Editing an antibody Fv against a Moraxella plasmid stabilization protein

The target, a plasmid stabilization protein from Moraxella (possibly one domain of it), whose residues carry no prefix: MSTHSVYGVIYTQTAQDDLEQIALFYAQTADLTVVELILGRIDSAVMTLEQMPRRCQAVQFDTKGRDIRKLSIPKTPIIAYFEIIQQTVYILKIEHGKADQRHLFEYL

The starting Fv, with heavy (H:) and light (L:) chains each numbered sequentially: VH: QVQLQQSGAELVKPGASVKISCKASGVSRRYTITNWVKQRPGKGLEWIGQIFQQYGLTNYNGKFKGKATLTADKSSSTAYMQLSSLSSEDSAVYFCARGDEKNDATDLAYWGQGTSVTVSS VL: DIQMTQTTSSLSASLGDRVTISCRASQDVSKRLNWYQQKPDGTVKLLIYYANKLQSGVPSRFSGSGSGTDYSLTISNLEQEDIATYFCQQYTSNKLTFGGGTKLEIK

Folding the sequences together gives this model.
């Protein structure tokens, strides 16, 4: 019998603040369509962590004993950092690239 | 499939204000933009503005600044447009519309049914 | 602001005809152009996005073409349900602009 664990996914306050700052950045340097697409890609990718989140590579910098992993957000320069505690994925930090990202979208 | 349901027709006097709602149902995404479009009887389509609902970020057609105010309720997937200081020129059908993420949200793939606003003397 | 001009406001054609509707932008929109159909009952439907991409569920007799400032919507094998008004719309800047529309009638 095969069972698959389903994890909760929670954005920490820091990650929620990061999302808002990313939205403000792209609203100023591009437009609201880019904001929608970037944040949508982040959320879609982060929600895949409900399944097998340990598939993601652990970070290589010193985490003081924490098992912190990273998720590259497809078709963006953005990385989400997370930690798994029991059956919950905590999104700790979301780091974005710089400047206008319109070239990442085919029809913009 | 996303469906956009708008509030009902409005018959109002000059100088009044109205608030039109646009509620999404079906498969809904957490981050979305709602666009608003005006069509006077027998005329073409005119873009009013858009709102990124999660953070209330707006972008207006300059012609409608001061006339239209866009807001959203984060908890209910509902966007609103308020029209102020109504005059006969505001009599029109007003649509809400959203892009399709599969097209990088560069279009208006989903439209509400329209809300008729009639300003009468 | 970018002006979108549909010079032909009304067009009559026969069933089975090939019809072309034109749209001109006041400056280069680089294929950032969509086409919409508005039926007589007022309902609006996306037909074409990014100048020439067919929206899911739209019959293949609709096609788009053009670049720069000049764009066209073509309807081949015209059918009765194609009675509608057709609008182009650009999105190259932080503002959306529609053309004035072309009303299509069947002779």
């Amino acid at each position: 019998m095969s069972t698959h664990s389903v994890y909760g996914v929670i954005y920490t306050q820091t990650a929620q603040d990061d999302l808002e700052q990313i939205a403000l950045f792209y609203a100023q340097t591009a437009d609201l369509t880019v904001v929608e697409l970037i944040l949508g890609r982040i959320d879609s990718a982060v929600m895949t962590l409900e399944q097998m989140p340990r598939r993601c590579q652990a970070v290589q910098f010193d985490t003081k004993g924490r098992d912190i992993r990273k998720l590259s957000i497809p078709k963006t320069p953005i990385i989400a950092y997370f930690e798994i505690i029991q059956q919950t994925v905590y999104i700790l930090k979301i780091e974005h690239g710089k400047a206008d990202q319109r070239h990442l979208f085919e029809y913009l | 499939q996303v469906q956009l349901q708008q509030s009902g027709a409005e018959l109002v006097k000059p100088g009044a204000s109205v608030k039109i709602s646009c509620k999404a149902s079906g498969v809904s995404r957490r981050y979305t933009i709602t666009n608003w479009v005006k069509q006077r009887p027998g005329k073409g389509l005119e873009w009013i503005g858009q709102i990124f609902q999660q953070y209330g970020l707006t972008n207006y057609n300059g012609k409608f600044k001061g006339k239209a105010t866009l807001t959203a309720d984060k908890s209910s997937s509902t966007a609103y447009m308020q029209l102020s200081s109504l005059s006969s020129e505001d009599s029109a059908v007003y649509f809400c519309a959203r892009g399709d993420e599969k097209n990088d949200a560069t279009d208006l793939a989903y439209w509400g049914q329209g809300t008729s606003v009639t300003v009468s003397s | 602001d970018i002006q979108m001009t549909q010079t032909t406001s009304s067009l009559s054609a026969s069933l089975g005809d090939r019809v072309t509707i034109s749209c001109r932008a006041s400056q280069d929109v680089s294929k950032r152009l969509n086409w919409y159909q508005q039926k007589p009952d007022g309902t609006v439907k996306l037909l074409i996005y990014y100048a020439n991409k067919l929206q899911s569920g739209v019959p293949s007799r609709f096609s788009g073409s053009g670049s720069g400032t000049d764009y066209s919507l073509t309807i081949s094998n015209l059918e009765q349900e194609d009675i509608a008004t057709y609008f182009c719309q650009q999105y190259t800047s932080n503002k959306l602009t529609f053309g004035g529309g072309t009303k299509l009638e069947i002779k």

All structures here are computed models, and their effects on binding are estimates that no experiment has tested.

1. What does H:D104->I, in CDR-H3, do to binding? Prediction: it greatly weakens binding compared with the starting Fv, our first working design. The aspartate rests against L37, on a target helix. Isoleucine might seem a natural partner for a leucine, yet the mutant cannot be placed reliably on the target, so there are no new contacts to interpret. One hydrophobic neighbor is evidently a poor guide to what a position needs.

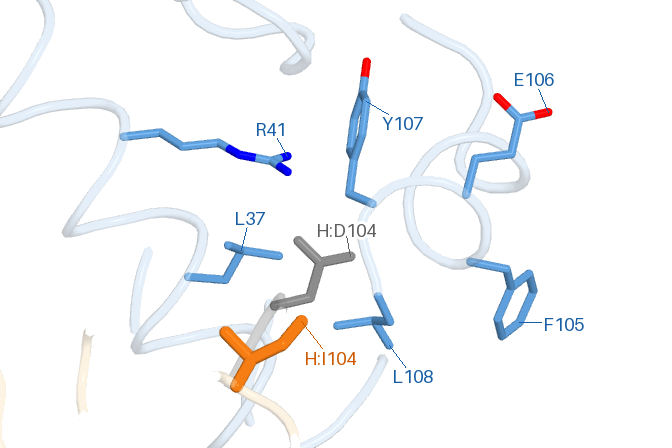
H:D104->I near target L37 and R41, with the old side chain in gray, the new one in orange and target residues in blue. Only one of the repeated predictions is pictured each time, with dashes for its possible hydrogen bonds; the text counts only contacts that most of the models share.

2. Were the binder to carry H:D104->G, how would it fare against the target? Prediction: likely far worse than the working design. Glycine has no side chain to lay against L37 and only grazes T33. It also gives the loop more freedom, which may add to the cost. Since isoleucine fares badly too, something about the aspartate beyond mere bulk seems to matter.

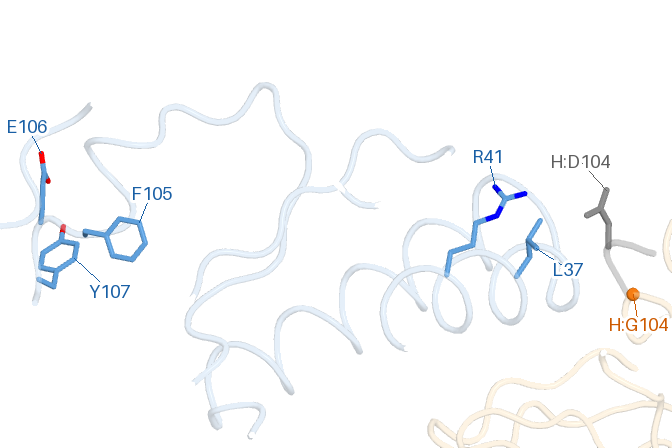
H:D104->G, with target L37, R41 and F105 among the residues drawn.

3. Does H:L57->T, in CDR-H2, weaken the interaction between binder and target? Prediction: yes, severely. The leucine lies against target L32, a pairing of two nonpolar side chains. With threonine, the model finds no dependable arrangement for the complex. A plausible reading is that this shorter, more polar residue cannot cover the same hydrophobic surface. H:L57 stays.

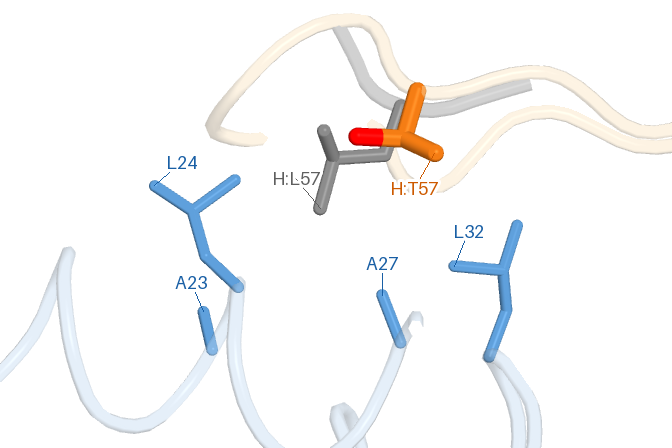
H:L57->T, with the mutant laid onto the earlier design's pose, beside target A23, L24, A27 and L32.

4. What does H:N103->G, in CDR-H3, do to binding? Prediction: nothing notable; binding holds steady. Neither the asparagine nor the glycine keeps up a contact with the target. Glycine is thus tolerated here although it is costly one residue along, so sensitivity can differ sharply within a loop. The working design is unchanged.

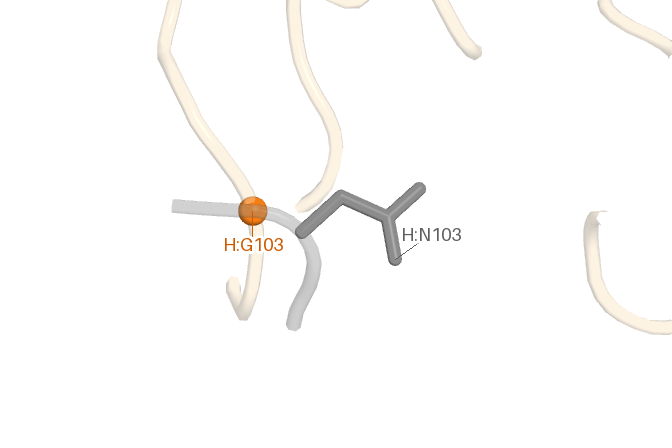
H:N103->G, with the old binder laid onto the new pose and no target residue close enough to draw.

5. Were the binder to carry H:D104->T, how would it compare with the working design? Prediction: likely worse, though by less than the isoleucine and glycine mutants. Threonine gives up the contact with L37 and only brushes T33, while H:Y31 loses its hold on target D43. Its hydroxyl may preserve some useful polarity, but a short, branched side chain seems an incomplete substitute for aspartate.

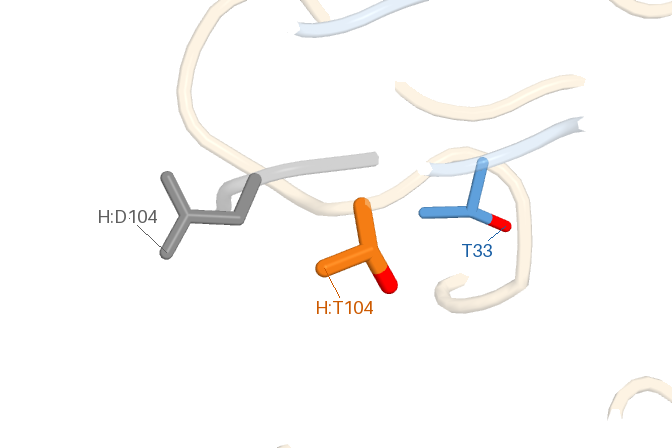
H:D104->T beside target T33, with the old binder laid onto the new pose.

6. Does H:D104->Q weaken the interaction? Prediction: no, it is essentially unaffected. Glutamine also leaves L37 and makes only glancing contact with T33, while H:N59 comes to rest on target L32. Neither the L37 contact nor a negative charge is therefore indispensable. The position seems to prefer a polar acid or amide group, though the added H:N59 contact may be compensating. With no gain, the aspartate remains.

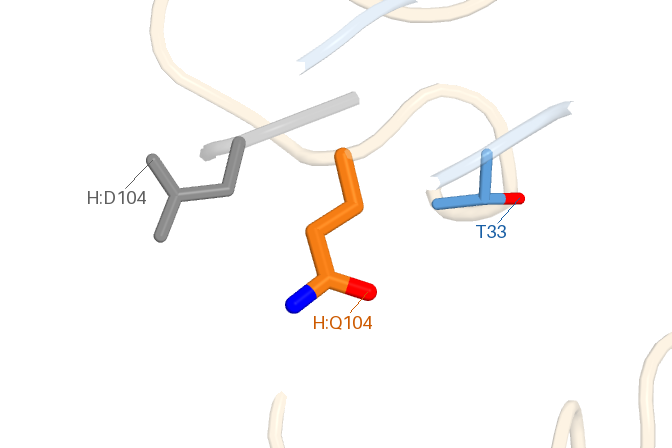
H:D104->Q beside target T33, with the old binder laid onto the new pose.

7. What does H:Y31->F, in CDR-H1, do to binding? Prediction: it strengthens binding. The ring lies against L39 and D43 on a target helix both before and after, and only the hydroxyl is removed. Elsewhere, H:D104 gains a salt bridge to target R41. Perhaps a wholly nonpolar ring sits more comfortably beside L39 and lets the binder settle a little differently, though the local contacts do not show why. This mutant becomes the working design.

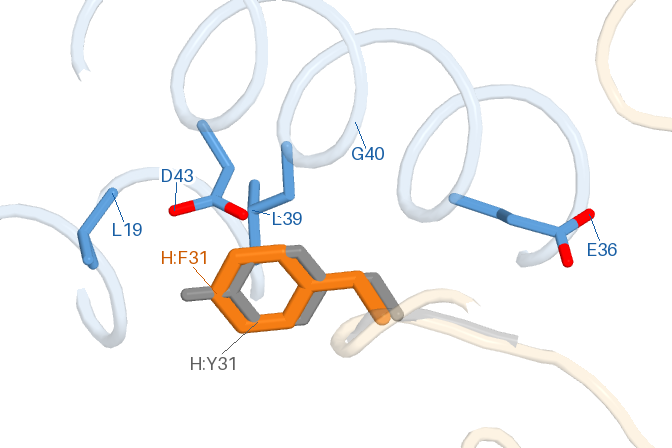
H:Y31->F among target L19, E36, L39, G40 and D43.

8. Were the binder to carry H:G99->R, H:D104->E and L:R32->K together, how would it fare? Prediction: likely better than the working design. In CDR-H3, the glycine has no lasting target contact, whereas H:R99 forms a salt bridge with E36. H:E104 keeps the salt bridge to R41 and, being longer than aspartate, also lies against L37. Position L:32, in CDR-L1, stays clear of the target with either residue. Meanwhile H:L57 reaches L24, H:F52 loses L32, and H:T106 loses a hydrogen bond to T33. Complementary charges on CDR-H3 are an appealing explanation, but edits made together cannot be credited separately. All three go into the working design.

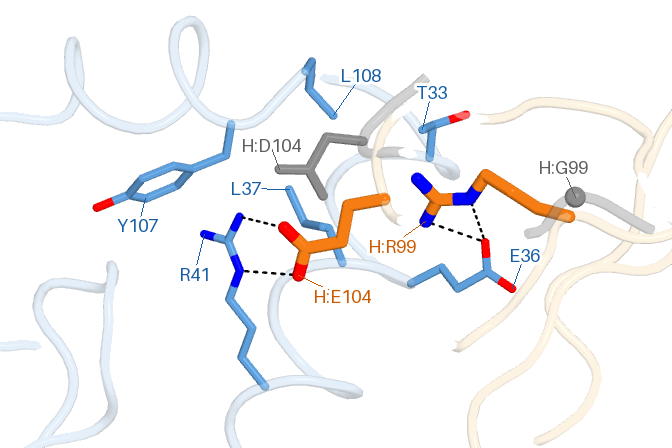
H:D104->E and H:G99->R, with target T33, E36, L37 and R41 among the residues drawn.

9. Does H:I33->F, in CDR-H1, weaken the interaction? Prediction: yes, by a wide margin. The isoleucine sits against target L32 and E36, with a backbone hydrogen bond to E36. Phenylalanine touches both and adds V35, but the hydrogen bond disappears. The neighbors rearrange as well: H:Q50 gains a hydrogen bond to E36, H:F52 trades E36 for L32, and H:Y55 comes away from L19 and L39. The ring is probably too bulky for this spot, making its own contacts at the expense of those around it. It is not kept.

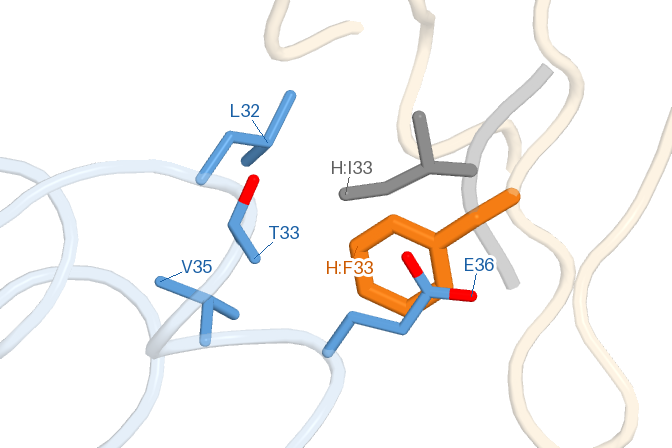
H:I33->F against target L32, T33, V35 and E36.

10. What does H:L57->W do to binding? Prediction: little; binding stays about level. Tryptophan keeps the leucine's contacts with L24 and L32 and spreads onto A23 and A27. H:F52 regains L32, while H:Y55 loses L19. Taken with the threonine mutant, this suggests that the patch needs a sizeable hydrophobic residue but pays nothing extra for a very large one. The working design retains leucine.

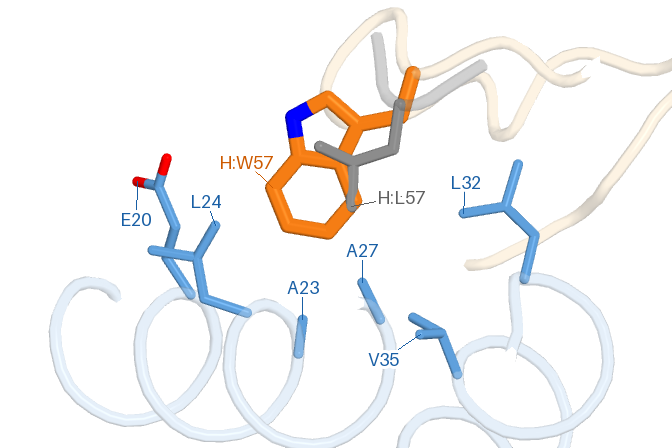
H:L57->W beside target E20, A23, L24, A27, L32 and V35.

11. Were the binder to carry H:I33->Y, how would it stand against the working design? Prediction: likely much worse. Tyrosine still touches L32 and E36, and it adds both packing and a hydrogen bond with T33. As with phenylalanine, however, the backbone hydrogen bond to E36 is gone. H:F52 picks up L32, and H:L57 slips off L24. Both aromatic mutants point to crowding, which a new polar contact does not seem to offset.

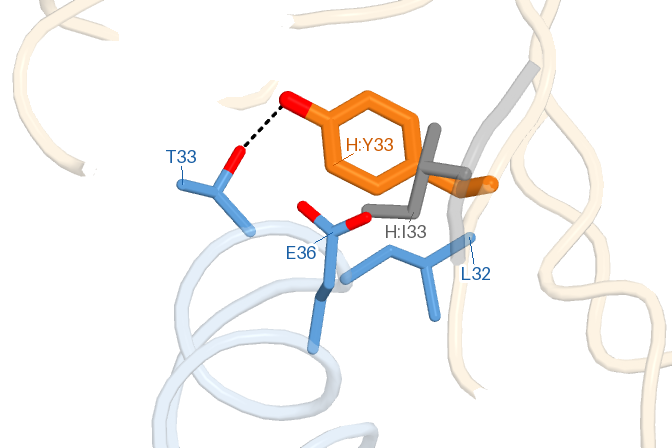
H:I33->Y against target L32, T33 and E36.

12. Does H:I33->E weaken the interaction? Prediction: yes, substantially. Glutamate preserves the backbone hydrogen bond and the packing with E36, but it loses L32 and puts a negative charge next to that of E36. In the light chain, L:N94 gains a contact with D31, in a target loop. Charge repulsion and the missing hydrophobic contact are the likely costs, so the backbone bond alone does not appear to be enough. Isoleucine stays.

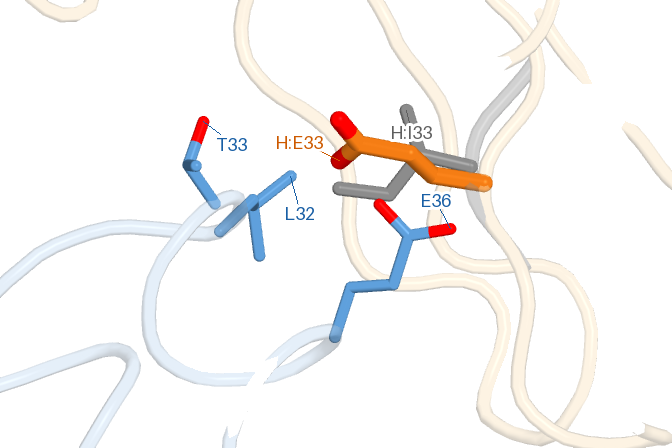
H:I33->E next to target L32, T33 and E36.

13. What does H:R99->F do to binding? Prediction: it weakens binding sharply. The arginine's salt bridge to E36 is replaced by a ring resting on T33, which offers the acidic group no partner. This supports a real role for H:R99 in the working design. It does not tell us how much of the triple edit's gain came from arginine, because phenylalanine may bring penalties that the original glycine does not.

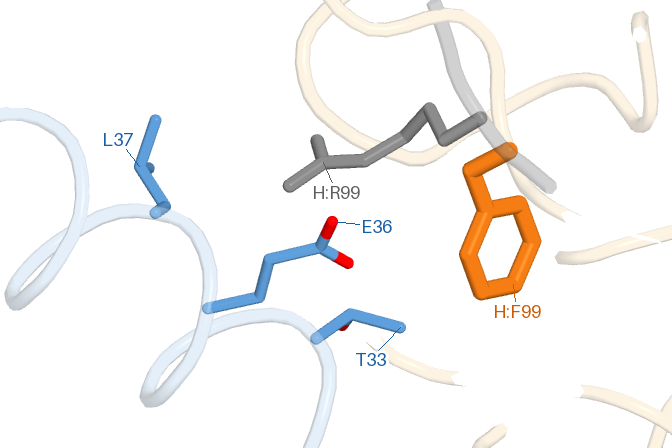
H:R99->F near target T33, E36 and L37.

14. Were the binder to carry H:I33->L, how would it fare? Prediction: likely better than the working design. Leucine keeps the packing on L32 and E36 and the backbone hydrogen bond to E36. L:N94 gains a contact with D31, but it does so in the glutamate mutant too, so the contacts do not account for the gain. Leucine matches isoleucine in size and branches one carbon farther from the backbone, which may simply fit better. The edit joins the working design.

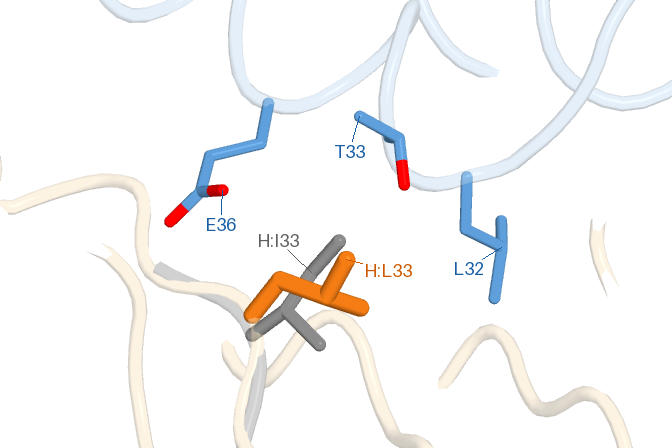
H:I33->L against target L32, T33 and E36.

15. Does L:K31->N, in CDR-L1, weaken the interaction? Prediction: no, it is much the same. Neither lysine nor asparagine has a persistent contact with the target, so removing this positive charge appears to matter little. The edit is not carried forward.

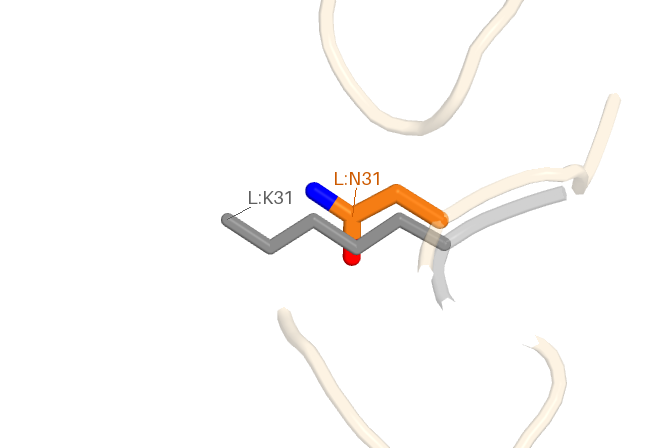
L:K31->N, with no target residue near enough to be drawn.

16. What does H:T58->Q, in CDR-H2, do to binding? Prediction: no appreciable change. Threonine only skims target L32, and the longer glutamine does no more. H:R99 picks up a contact with L37, without evident benefit. This position seems to lie at the margin of the interface, and the working design keeps threonine.

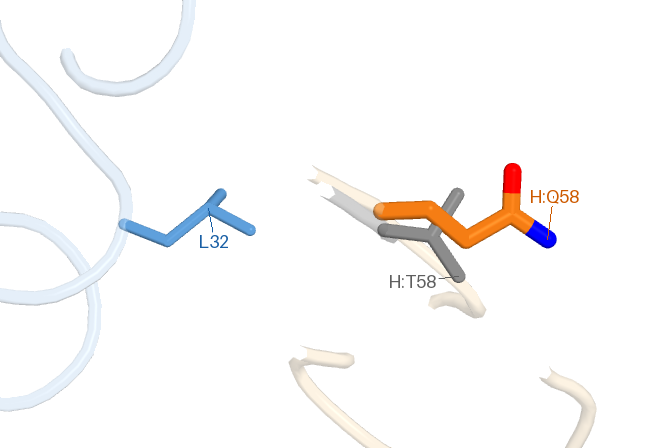
H:T58->Q beside target L32.

The best design is mutant 14, which carries H:Y31->F, H:I33->L, H:G99->R, H:D104->E and L:R32->K. It is predicted to bind far better than the starting Fv, and its interface is modeled with confidence.

Its sequence: VH: QVQLQQSGAELVKPGASVKISCKASGVSRRFTLTNWVKQRPGKGLEWIGQIFQQYGLTNYNGKFKGKATLTADKSSSTAYMQLSSLSSEDSAVYFCARRDEKNEATDLAYWGQGTSVTVSS VL: DIQMTQTTSSLSASLGDRVTISCRASQDVSKKLNWYQQKPDGTVKLLIYYANKLQSGVPSRFSGSGSGTDYSLTISNLEQEDIATYFCQQYTSNKLTFGGGTKLEIK

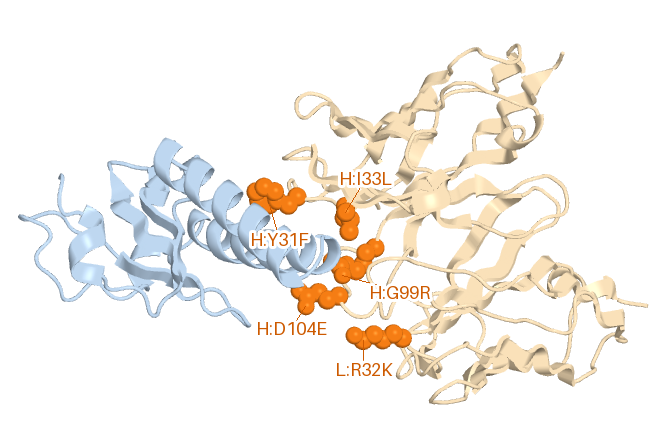
The whole final complex, with the target in pale blue, the binder in pale orange and the side chains that differ from the start as orange spheres.

So what does this target want from a binder? The predictions favor a heavy chain that covers its helical surface with nonpolar side chains. H:F31 lies on L19, L39 and D43, and is preferred to tyrosine. H:L57 covers A23, L24 and L32, where a sizeable hydrophobic residue is favored and tryptophan adds nothing. H:L33 meets L32 and E36, where the preference is for a medium-sized aliphatic residue that preserves the backbone hydrogen bond. H:F52, on V35, E36 and L39, and H:Y55, on L19, E20, A23 and L39, complete this surface, although neither is varied here. Further contacts come from H:R29 on G40, H:Q50 on L32 and L:N94 on D31.

In CDR-H3, the predictions favor matching the target's charges, with arginine at H:99 for E36 and an acidic residue at H:104 for R41, although glutamine is tolerated at H:104 in the starting Fv. They argue against aromatic rings or glutamate at H:33, threonine at H:57, phenylalanine at H:99, and isoleucine, glycine or threonine at H:104. The edits tried at H:58, H:103 and L:31, which touch the target faintly or not at all, leave predicted binding about where it was.